What a DUF4258 domain protein asks of a nanobody, one mutation at a time

The target is a bacterial DUF4258 domain-containing protein, and the binder is a nanobody.

Target sequence: MRRWIVQDRHGNEIYLTEERWQHIQRRHDELEGRLDDLLDTLRHGLRTQEALEPQKYRYRRAYKDLQYGFNHIVVVVIFRYDETGAPNNFAITAWGAYIHSKE

Starting nanobody, numbered sequentially along the chain: EVQLQASGGGLVQAGGSLRLSCAASGRISRIQLMAWFRQAPGKEREFVTAIPWSGDNTSYTDSVKGRFTISRDNAKNTVYLEMNSLKPEDTAVYYCATVLDGYYGSSGYDPPGFYWGQGTQVTVSS

Here is the predicted structure of the unmutated complex.
């Protein structure tokens, strides 16, 4: 089973499976052909923890020329442990987002 | 939930104009942007235009640039599509759609793609 593995800015190893990538493309067609940008979002994106689900983090990063006028990619990663206690961090979904800056 | 009501379709001669409306109701605070899609018989639904709910970065598919204008009336929670210089190729069911921001609505769930309203028929005769 093909998977892509990256390291984020904090040294965490994160993987995306081919099954999740196909799901993302089917559900969020603005990300078709944007695997490299999705992985870049994991490598370099701003990470924020979900308040009500502390094992989940959002990674976001700005991009130009996304469909529909979107200007960011958001990736959700679950940080878990496998049955041996080793880290098991994986991307579950991603989508294009419009984030309006009021700077 | 957000609910979308599209209206304003009809029959028009080539070169004519129509104005479509899409009224949003319900949990509109979650709306990130509003969009119009269209689907001609036997074809896949295609993107037409989008406008952010708060901001000015509109987008258009190439085939409608210069002819269609999207606008927003925040007091009425309504988005409009002004369609000018209509061609028979513009004949389709037009769907209003929205994207909800999972960051603003609910954390931790996989947001759906577009939420769709009911369509309104536009028919352009030659």

Every structure and every outcome here is computed: what is reported is a predicted change in binding, and nothing has been measured in the laboratory.

Q: Step 1 tries Asn57Ser/Pro112Glu on the starting nanobody. Residue 57 is in CDR2 and residue 112 in CDR3. Does the pair help?

A: It is inferior by the score, so the starting design remains the running best; only a superior design replaces it. Asn57Ser shortens a polar side chain, while Pro112Glu swaps a rigid, uncharged residue for a flexible, negatively charged one. The model cannot place either position reliably against the target, before or after the change. The contacts therefore give no explanation, and because the two mutations arrive together, neither can be singled out.

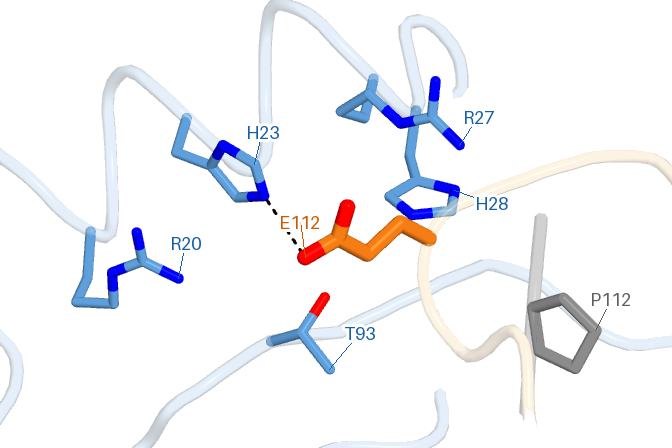
Close-up of Pro112Glu near target residues Arg20, His23, Arg27, His28 and Thr93, with the old side chain gray, the new one orange and the target's residues blue; the old binder is laid onto the new pose. Each close-up shows one of several predicted models, with close polar atoms joined by dashes; the discussion ignores those that don't recur across predictions.

Q: Step 2 makes a single mutation in CDR3, Val99Leu. What does a slightly larger greasy side chain do here?

A: By the score, Val99Leu is inferior to the running best, and Val99 stays. Both side chains are hydrophobic, so the change is one of size and shape rather than of polarity. Perhaps the extra bulk is poorly accommodated at this position, but that is only an inference. The modelled placement of residue 99 is too uncertain in both versions to show what it touches on the target.

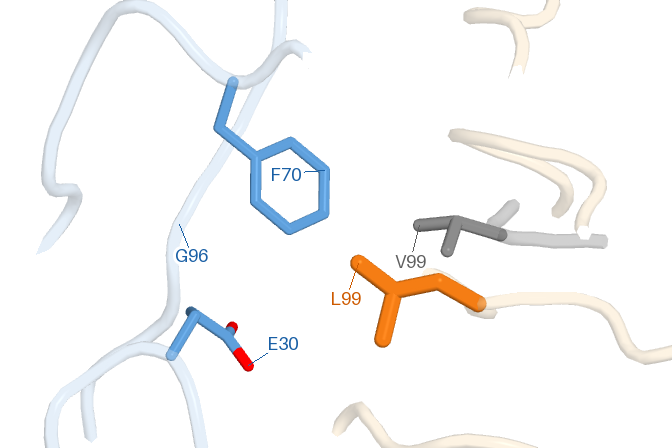
Close-up of Val99Leu with target residues Glu30, Phe70 and Gly96.

Q: Step 3 turns to CDR2 with Ala50Lys/Ser54Arg. What happens when two small side chains become long, positively charged ones?

A: The double mutant is inferior by the score and is not carried forward. Ala50 is small and nonpolar, Ser54 small and polar; their replacements bring length and two positive charges to the same loop. One possible reason is that charge of this sign does not suit the target surface facing CDR2. Neither position has a dependable placement in the model, though, so no contact supports that idea, and the two mutations cannot be separated.

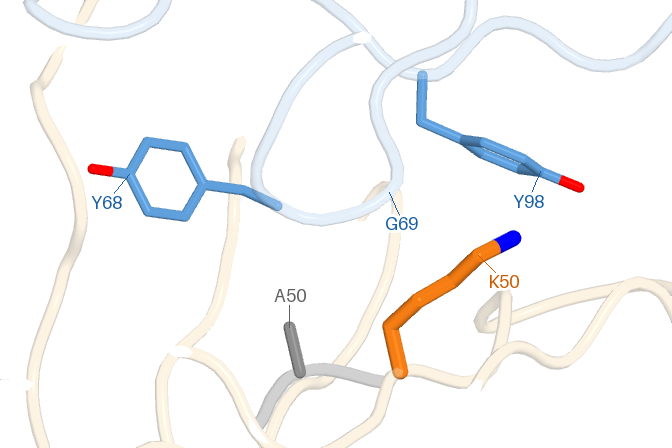
Close-up of Ala50Lys with target residues Tyr68, Gly69 and Tyr98.

Q: Step 4 pairs a CDR1 mutation with a CDR3 mutation, Gln32Ile/Ser106Trp. Does more hydrophobic surface improve the design?

A: Measured against the running best, this pair is inferior by the score. Gln32Ile removes a side chain able to form hydrogen bonds, and Ser106Trp replaces a small polar residue with the largest aromatic one. The model settles on no trustworthy position for either residue, old or new. The result says that this combination is disfavored, but not which half is responsible or why.

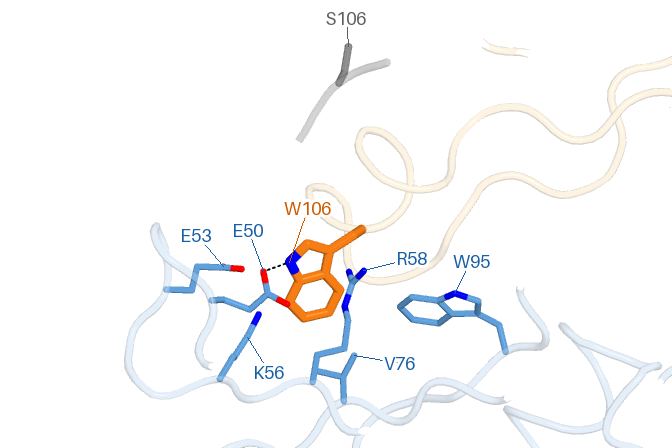
Close-up of Ser106Trp with target residues Glu50, Glu53, Lys56, Arg58, Val76 and Trp95, the old binder laid onto the new pose.

Q: Step 5 is Phe114Leu, near the end of CDR3. Can a branched aliphatic side chain stand in for an aromatic ring?

A: Not by the score, which puts Phe114Leu below the running best as an inferior design. Phe114 is kept. Leucine preserves the hydrophobic character but gives up the flat ring, so the loss of aromaticity is a plausible reason. It remains an inference, since the modelled interface is still too uncertain to assign contacts to residue 114 in either version.

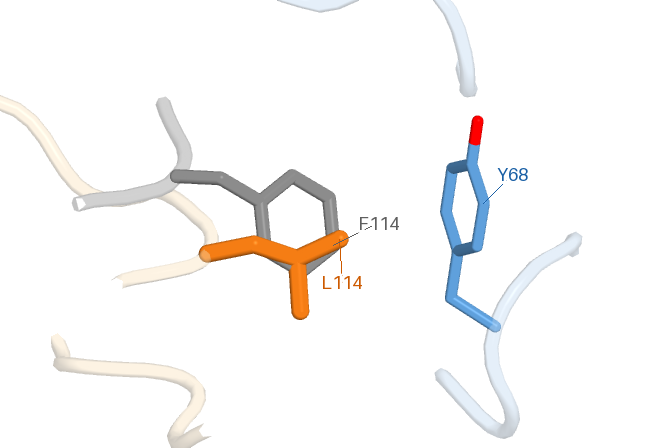
Close-up of Phe114Leu with target residue Tyr68.

Q: Step 6 makes two CDR3 mutations, Asp110Asn/Pro112Trp. One removes a negative charge and the other adds a large aromatic ring. How does the pair fare?

A: It is inferior by the score, leaving the running best unchanged. Asparagine is close to aspartate in size but carries no charge, so losing that charge may matter. Pro112Trp is a much bigger change in shape, and it could equally be the cause. The model gives no reliable contacts for these positions, and the step does not isolate either mutation.

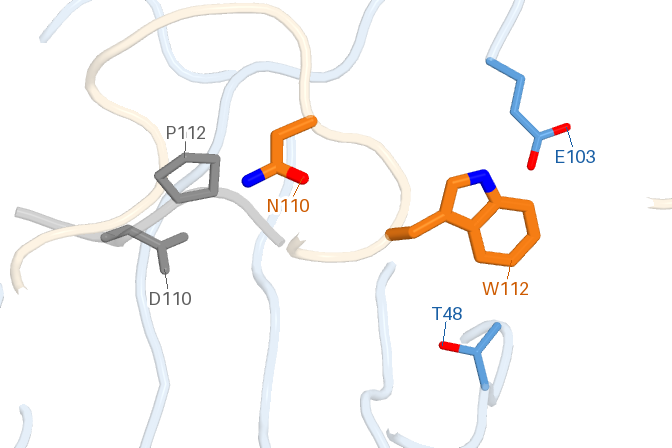
Close-up of Asp110Asn/Pro112Trp with target residues Thr48 and Glu103, the old binder laid onto the new pose.

Q: Step 7 returns to CDR2 with Asn57Trp alone. What does a large aromatic side chain do at this position?

A: Asn57Trp is inferior by the score, so Asn57 remains. The mutation replaces a compact polar side chain with a bulky, mostly hydrophobic one. Its size or its reduced polarity might be the problem, but the contacts cannot settle the matter: neither Asn57 nor Trp57 is placed with confidence.

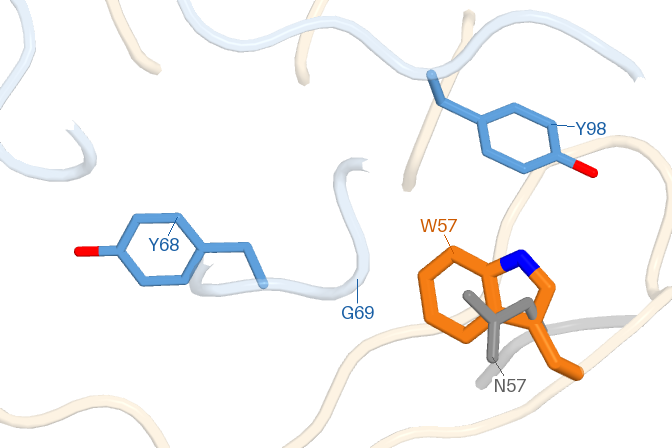
Close-up of Asn57Trp with target residues Tyr68, Gly69 and Tyr98.

Q: Step 8 changes two CDR2 positions with Ser54Thr/Asn57Gln. Both replacements stay polar and add a little length. Is that enough to matter?

A: The double mutant is superior by the score and becomes the running best, carrying Thr54 and Gln57 forward. The earlier design offers no dependable contacts at either position. Now Gln57 forms a hydrogen bond to the target's Tyr98, and Thr54 lightly meets Tyr98 and His100. Gln57 may benefit from having enough length to reach Tyr98 while staying polar. Since the mutations come together, their contributions cannot be divided.

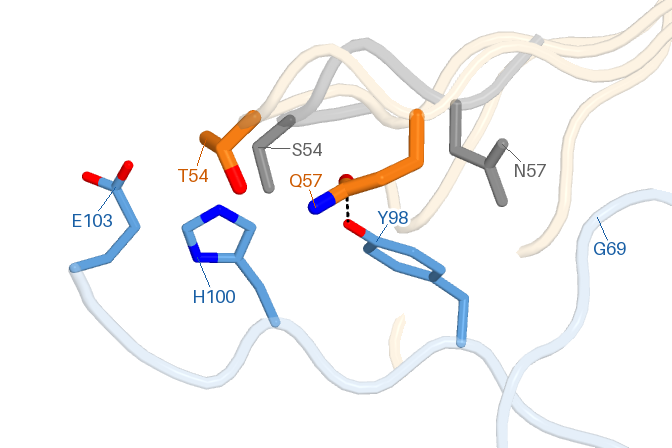
Close-up of Asn57Gln/Ser54Thr with target residues Gly69, Tyr98, His100 and Glu103.

Q: Step 9 tests Pro52Leu, also in CDR2. Can a flexible hydrophobic side chain replace a rigid one?

A: Pro52Leu proves inferior by the score, and Pro52 is retained. In the running best, Pro52 rests against the target's Tyr98. With Leu52, the model no longer places this residue confidently, so that contact cannot be counted on. Proline's rigidity may help present a nonpolar surface to the tyrosine ring, which leucine does not reproduce despite being hydrophobic too.

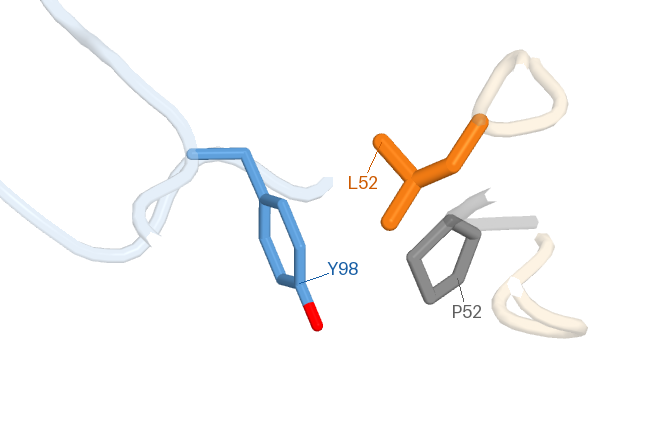
Close-up of Pro52Leu with target residue Tyr98.

Q: Step 10 is Thr54Ile, a single mutation in CDR2. It trades a hydroxyl group for more hydrophobic surface. What follows?

A: The new design is superior by the score, so Ile54 joins the running best. Thr54 makes only slight contact with the target's Tyr98 and His100. Ile54 lies firmly against His100, and its backbone also hydrogen-bonds to that residue. Elsewhere, the binder's Leu33 in CDR1 now lies against Tyr98. The larger nonpolar side chain probably suits the face of His100 better than threonine does, and here the mutation stands alone, so the gain belongs to it.

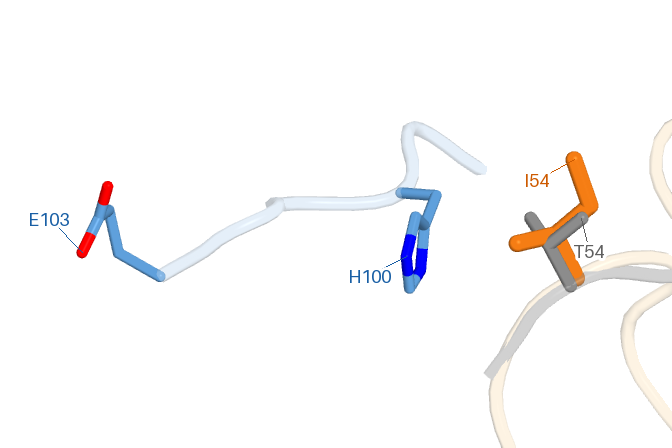
Close-up of Thr54Ile with target residues His100 and Glu103.

Q: Step 11 combines Ala50Ser in CDR2 with Tyr109Gln in CDR3. One adds a small hydroxyl group; the other removes an aromatic ring. Where does the balance fall?

A: On the superior side by the score, and both mutations are carried forward. Ala50 only grazes the target's Tyr68, whereas the Ser50 side chain hydrogen-bonds to the backbone of Tyr68. At the other position, Tyr109 lies against Ile92, and Gln109 has no lasting contact with the target. The new hydrogen bond may outweigh the lost ring contact, but the step tests only the combination.

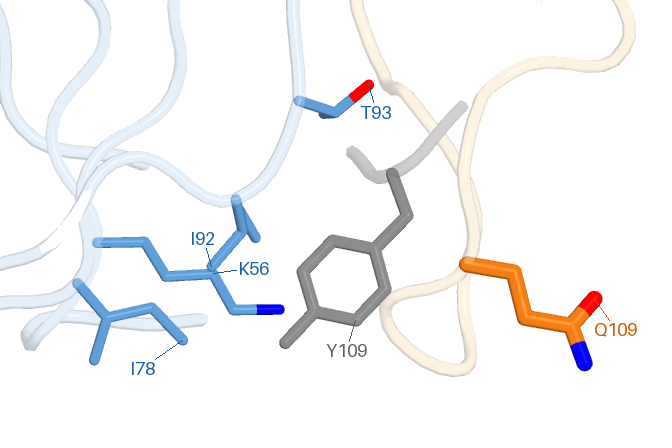
Close-up of Tyr109Gln with target residues Lys56, Ile78, Ile92 and Thr93.

Q: Step 12 tries Ser50Val/Gly102Lys. A hydroxyl group gives way to a hydrophobic branch in CDR2, and a glycine in CDR3 gains a long, charged side chain. What is the result?

A: The pair is far inferior by the score, and the running best keeps Ser50 and Gly102. Val50 rests against the target's Tyr68 but lacks the serine's hydrogen bond to its backbone. Gly102 makes faint contact with Arg58 and Trp95; Lys102 does more, with a hydrogen bond to His28, a backbone hydrogen bond to Arg58 and packing against Trp95. Tyr104 also gains contact with Thr93, and Asp110 with His28. Against this, Leu33 and Gln57 lose their contact with Tyr98, and Pro111 loses Trp95. A positive charge brought close to Arg58 may be unfavorable, though the step does not separate it from the change at 50.

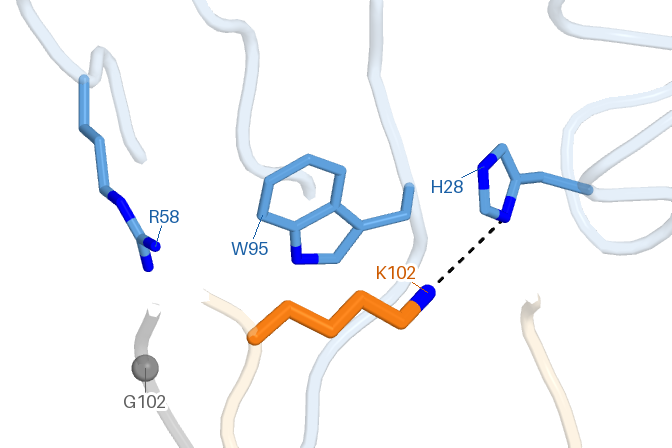
Close-up of Gly102Lys with target residues His28, Arg58 and Trp95.

Q: Step 13 joins Leu33Pro in CDR1 to Gln57Asn in CDR2. How does the design respond to a rigid residue at 33 and a shorter amide at 57?

A: This combination is far inferior by the score and is set aside. In the running best, Leu33 sits against the target's Phe70 and Tyr98, and Gln57 also lies against Tyr98. Neither replacement is confidently placed, so all of those contacts are lost from the reliable picture. Proline has less flexible hydrophobic bulk to offer the two aromatic rings, which is a likely reason, but the shorter side chain at 57 may contribute as well.

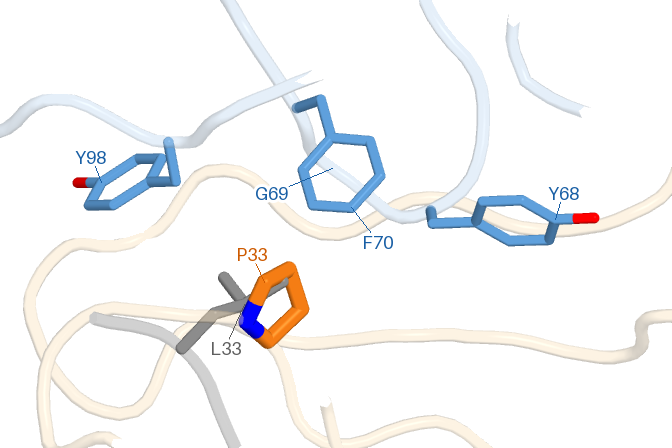
Close-up of Leu33Pro with target residues Tyr68, Gly69, Phe70 and Tyr98.

Q: Step 14 makes Tyr103Phe/Phe114Tyr in CDR3, removing a hydroxyl group from one ring and adding it to another. Can the design tolerate both?

A: Apparently not: the double mutant is far inferior by the score. Tyr103 makes only marginal contact with the target's Arg58, while Phe114 lies against Tyr68 and Phe70. After the change, neither position has a dependable placement. Adding a polar hydroxyl where Phe114 meets two aromatic residues may be costly, but the loss of the Tyr103 hydroxyl is tested at the same time, so the cause stays open.

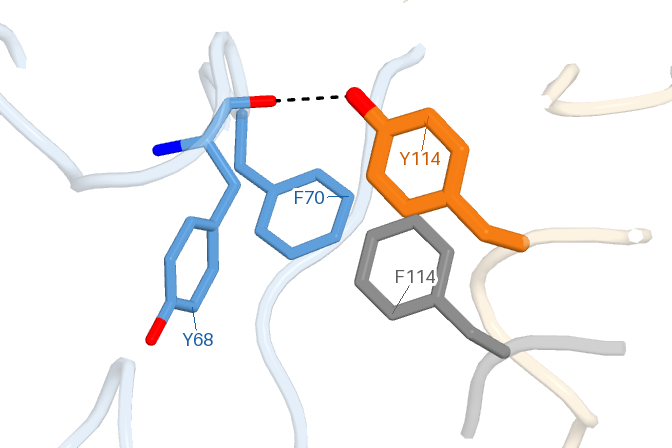
Close-up of Phe114Tyr with target residues Tyr68 and Phe70.

Q: Step 15 brings Gly105Asp/Asp110Glu to CDR3. One mutation introduces a negative charge, and the other lengthens an existing one. What do they do together?

A: They give a design that is superior by the score, and both enter the running best. Gly105 has no settled contact with the target, but Asp105 forms a salt bridge with Arg27. Asp110 has its own salt bridge with Arg27, which is lost on changing to Glu110, along with a backbone hydrogen bond. Glu110 keeps hydrogen bonds to His23 and Thr93, adds one to His28, and also lies against Arg27, His28, Thr93 and Trp95. Two acidic side chains near Arg27 and the histidines make sense as charge and polar matching, although their separate effects are unknown.

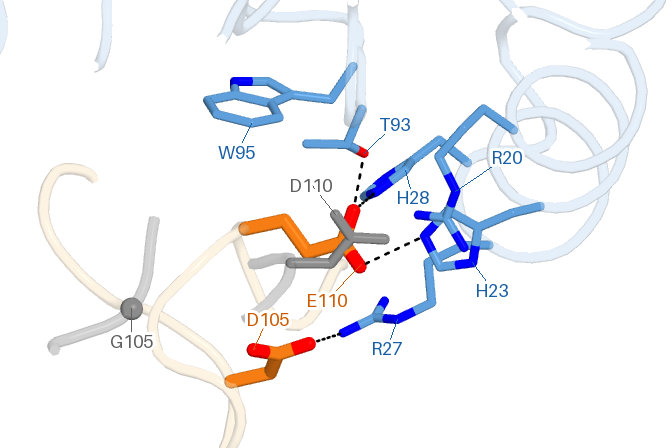
Close-up of Asp110Glu/Gly105Asp with target residues Arg20, His23, Arg27, His28, Thr93 and Trp95.

Q: Step 16 revisits CDR2 with Ser50Met on its own. What does a long hydrophobic side chain do in place of serine?

A: Ser50Met is inferior by the score, so Ser50 stays. The serine side chain hydrogen-bonds to the backbone of the target's Tyr68. Met50 cannot replace that bond with its nonpolar side chain and instead lies against Gly69. Losing the polar contact is the simplest explanation, with methionine's greater size as another possibility.

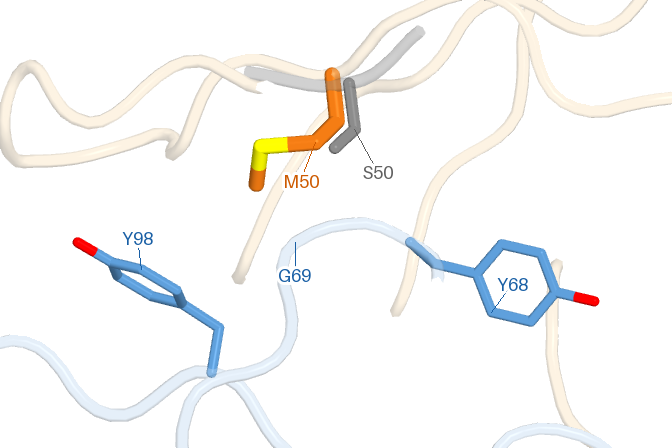
Close-up of Ser50Met with target residues Tyr68, Gly69 and Tyr98.

Q: Step 17 tests Asp105Leu/Pro112Ala in CDR3. A charge disappears at one position and a ring at the other. Does the design hold up?

A: It comes out inferior by the score, and the running best keeps Asp105 and Pro112. Asp105 forms a salt bridge with the target's Arg27; Leu105 cannot, though its backbone hydrogen-bonds to Arg58. Tyr104 loses its own hydrogen bond to Arg58, while Gln32 gains contact with Tyr98. Residue 112 touches Arg27 only lightly in both versions. The lost charge pairing is a reasonable explanation, but the paired change at 112 prevents a firm assignment.

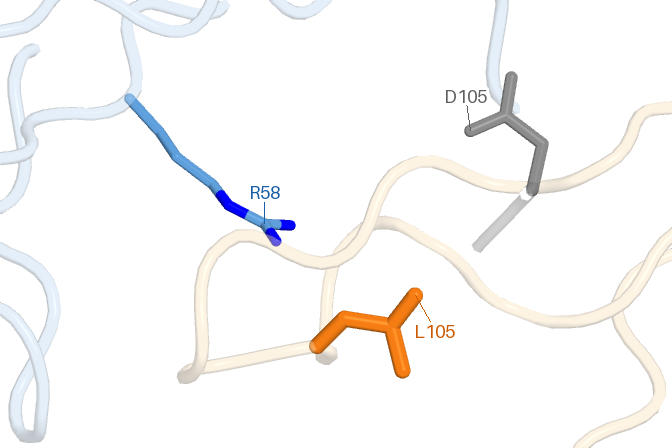
Close-up of Asp105Leu with target residue Arg58, the old binder laid onto the new pose.

Q: Step 18 makes Pro111Ile/Gly113Asp, again in CDR3. What comes of a more flexible hydrophobic residue and a new negative charge two positions apart?

A: The score rates the pair inferior, so neither mutation is kept. Pro111 lies against the target's Trp95 and makes a backbone hydrogen bond to Arg27; Ile111 preserves only the latter. Gly113 has no lasting contact, whereas Asp113 meets His28 with a hydrogen bond but also sits near the target's Glu30, which has the same charge. That repulsion may count against it. Around them, Tyr103 gains contact with Trp95 and Glu110 a backbone hydrogen bond to Arg27, but the Asp105 salt bridge, the Tyr104 hydrogen bond to Arg58 and the contact between Glu110 and Trp95 are lost.

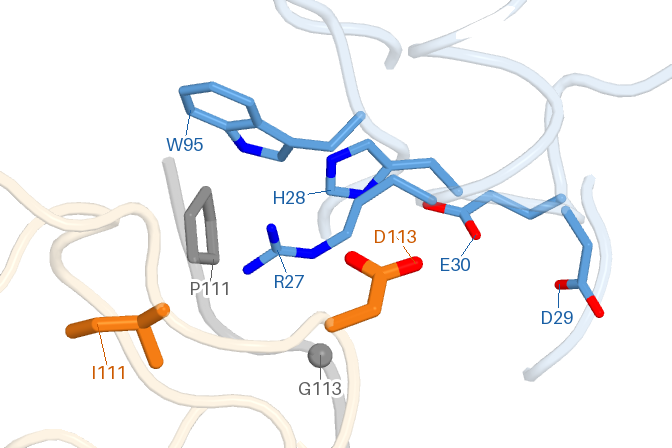
Close-up of Pro111Ile/Gly113Asp with target residues Arg27, His28, Asp29, Glu30 and Trp95.

Q: Step 19 tries Gln109Tyr/Pro112Glu in CDR3, restoring the aromatic ring at 109 and adding an acid at 112. Is the ring worth having back in this setting?

A: As part of this pair, it gives an inferior design by the score. Gln109 makes only light contact with the target's Lys56, Ile92, Thr93 and Trp95, and Tyr109 rests more fully against Ile92 and Thr93. Glu112 still touches Arg27 only slightly, as Pro112 does, with no salt bridge in the model. Meanwhile, Glu110 loses its contact with Trp95. That loss may offset what the ring gains, but the two mutations are not tested apart.

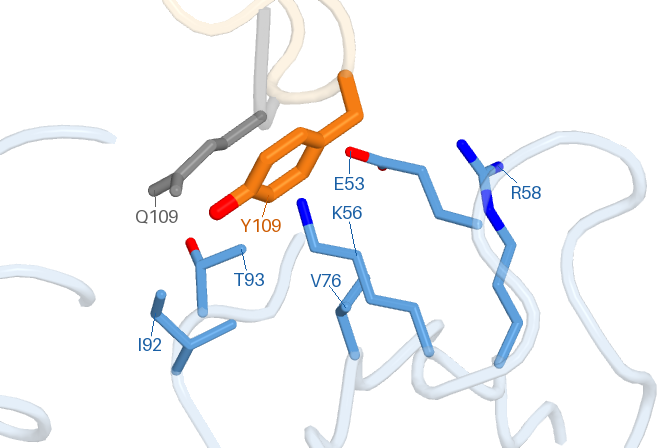
Close-up of Gln109Tyr with target residues Glu53, Lys56, Arg58, Val76, Ile92 and Thr93.

The overall best is therefore the design from step 15. Relative to the starting nanobody it carries Ala50Ser, Ser54Ile, Asn57Gln, Gly105Asp, Tyr109Gln and Asp110Glu, and it is far superior by the score. Its modelled interface earns moderate confidence, so the contacts deserve some caution.

Final nanobody: EVQLQASGGGLVQAGGSLRLSCAASGRISRIQLMAWFRQAPGKEREFVTSIPWIGDQTSYTDSVKGRFTISRDNAKNTVYLEMNSLKPEDTAVYYCATVLDGYYDSSGQEPPGFYWGQGTQVTVSS

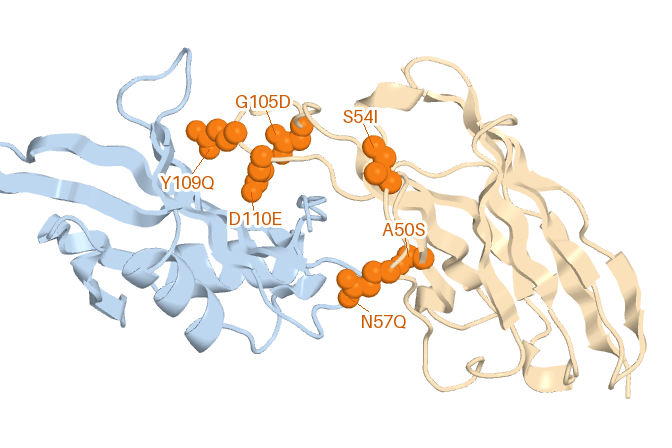
The whole final complex, with the target pale blue, the binder pale orange and the side chains that differ from the start shown as orange spheres.

What does this target want from a binder? The predictions favor three kinds of chemistry. Around the target's Arg27, His23 and His28, they favor acidic side chains in CDR3. Asp105 pairs with Arg27, and Glu110 hydrogen-bonds to both histidines and Thr93. Removing the acid at either position goes with an inferior score, though always alongside another mutation. An acid is not welcome everywhere, however: Asp113 falls near the target's Glu30, and Glu112 is in inferior pairs both times.

Across Tyr68, Phe70 and Tyr98, the predictions favor well-shaped nonpolar side chains: Leu33, Pro52, Val99 and Phe114, with Phe37 and Phe47 of the framework also against Tyr68. Single mutations support keeping Pro52, Val99 and Phe114; the case for Leu33 rests on a pair. Ile54 suits His100, and Pro111 lies against Trp95.

Finally, a few small or polar groups matter. Ser50 is favored for its hydrogen bond to the Tyr68 backbone, and the larger hydrophobic residues tried there do worse, methionine on its own and valine in a pair. Gln57 appears in the superior designs, while tryptophan alone, and serine or asparagine in pairs, do not improve them. Gln32 can hydrogen-bond to the Tyr98 backbone and Tyr104 to Arg58. What the predictions advise against is bulk at 50 and 57, the loss of the aromatic ring at 114, and, more tentatively, positive charge at 50, 54 or 102. Position 109 remains open, because it changes only in company.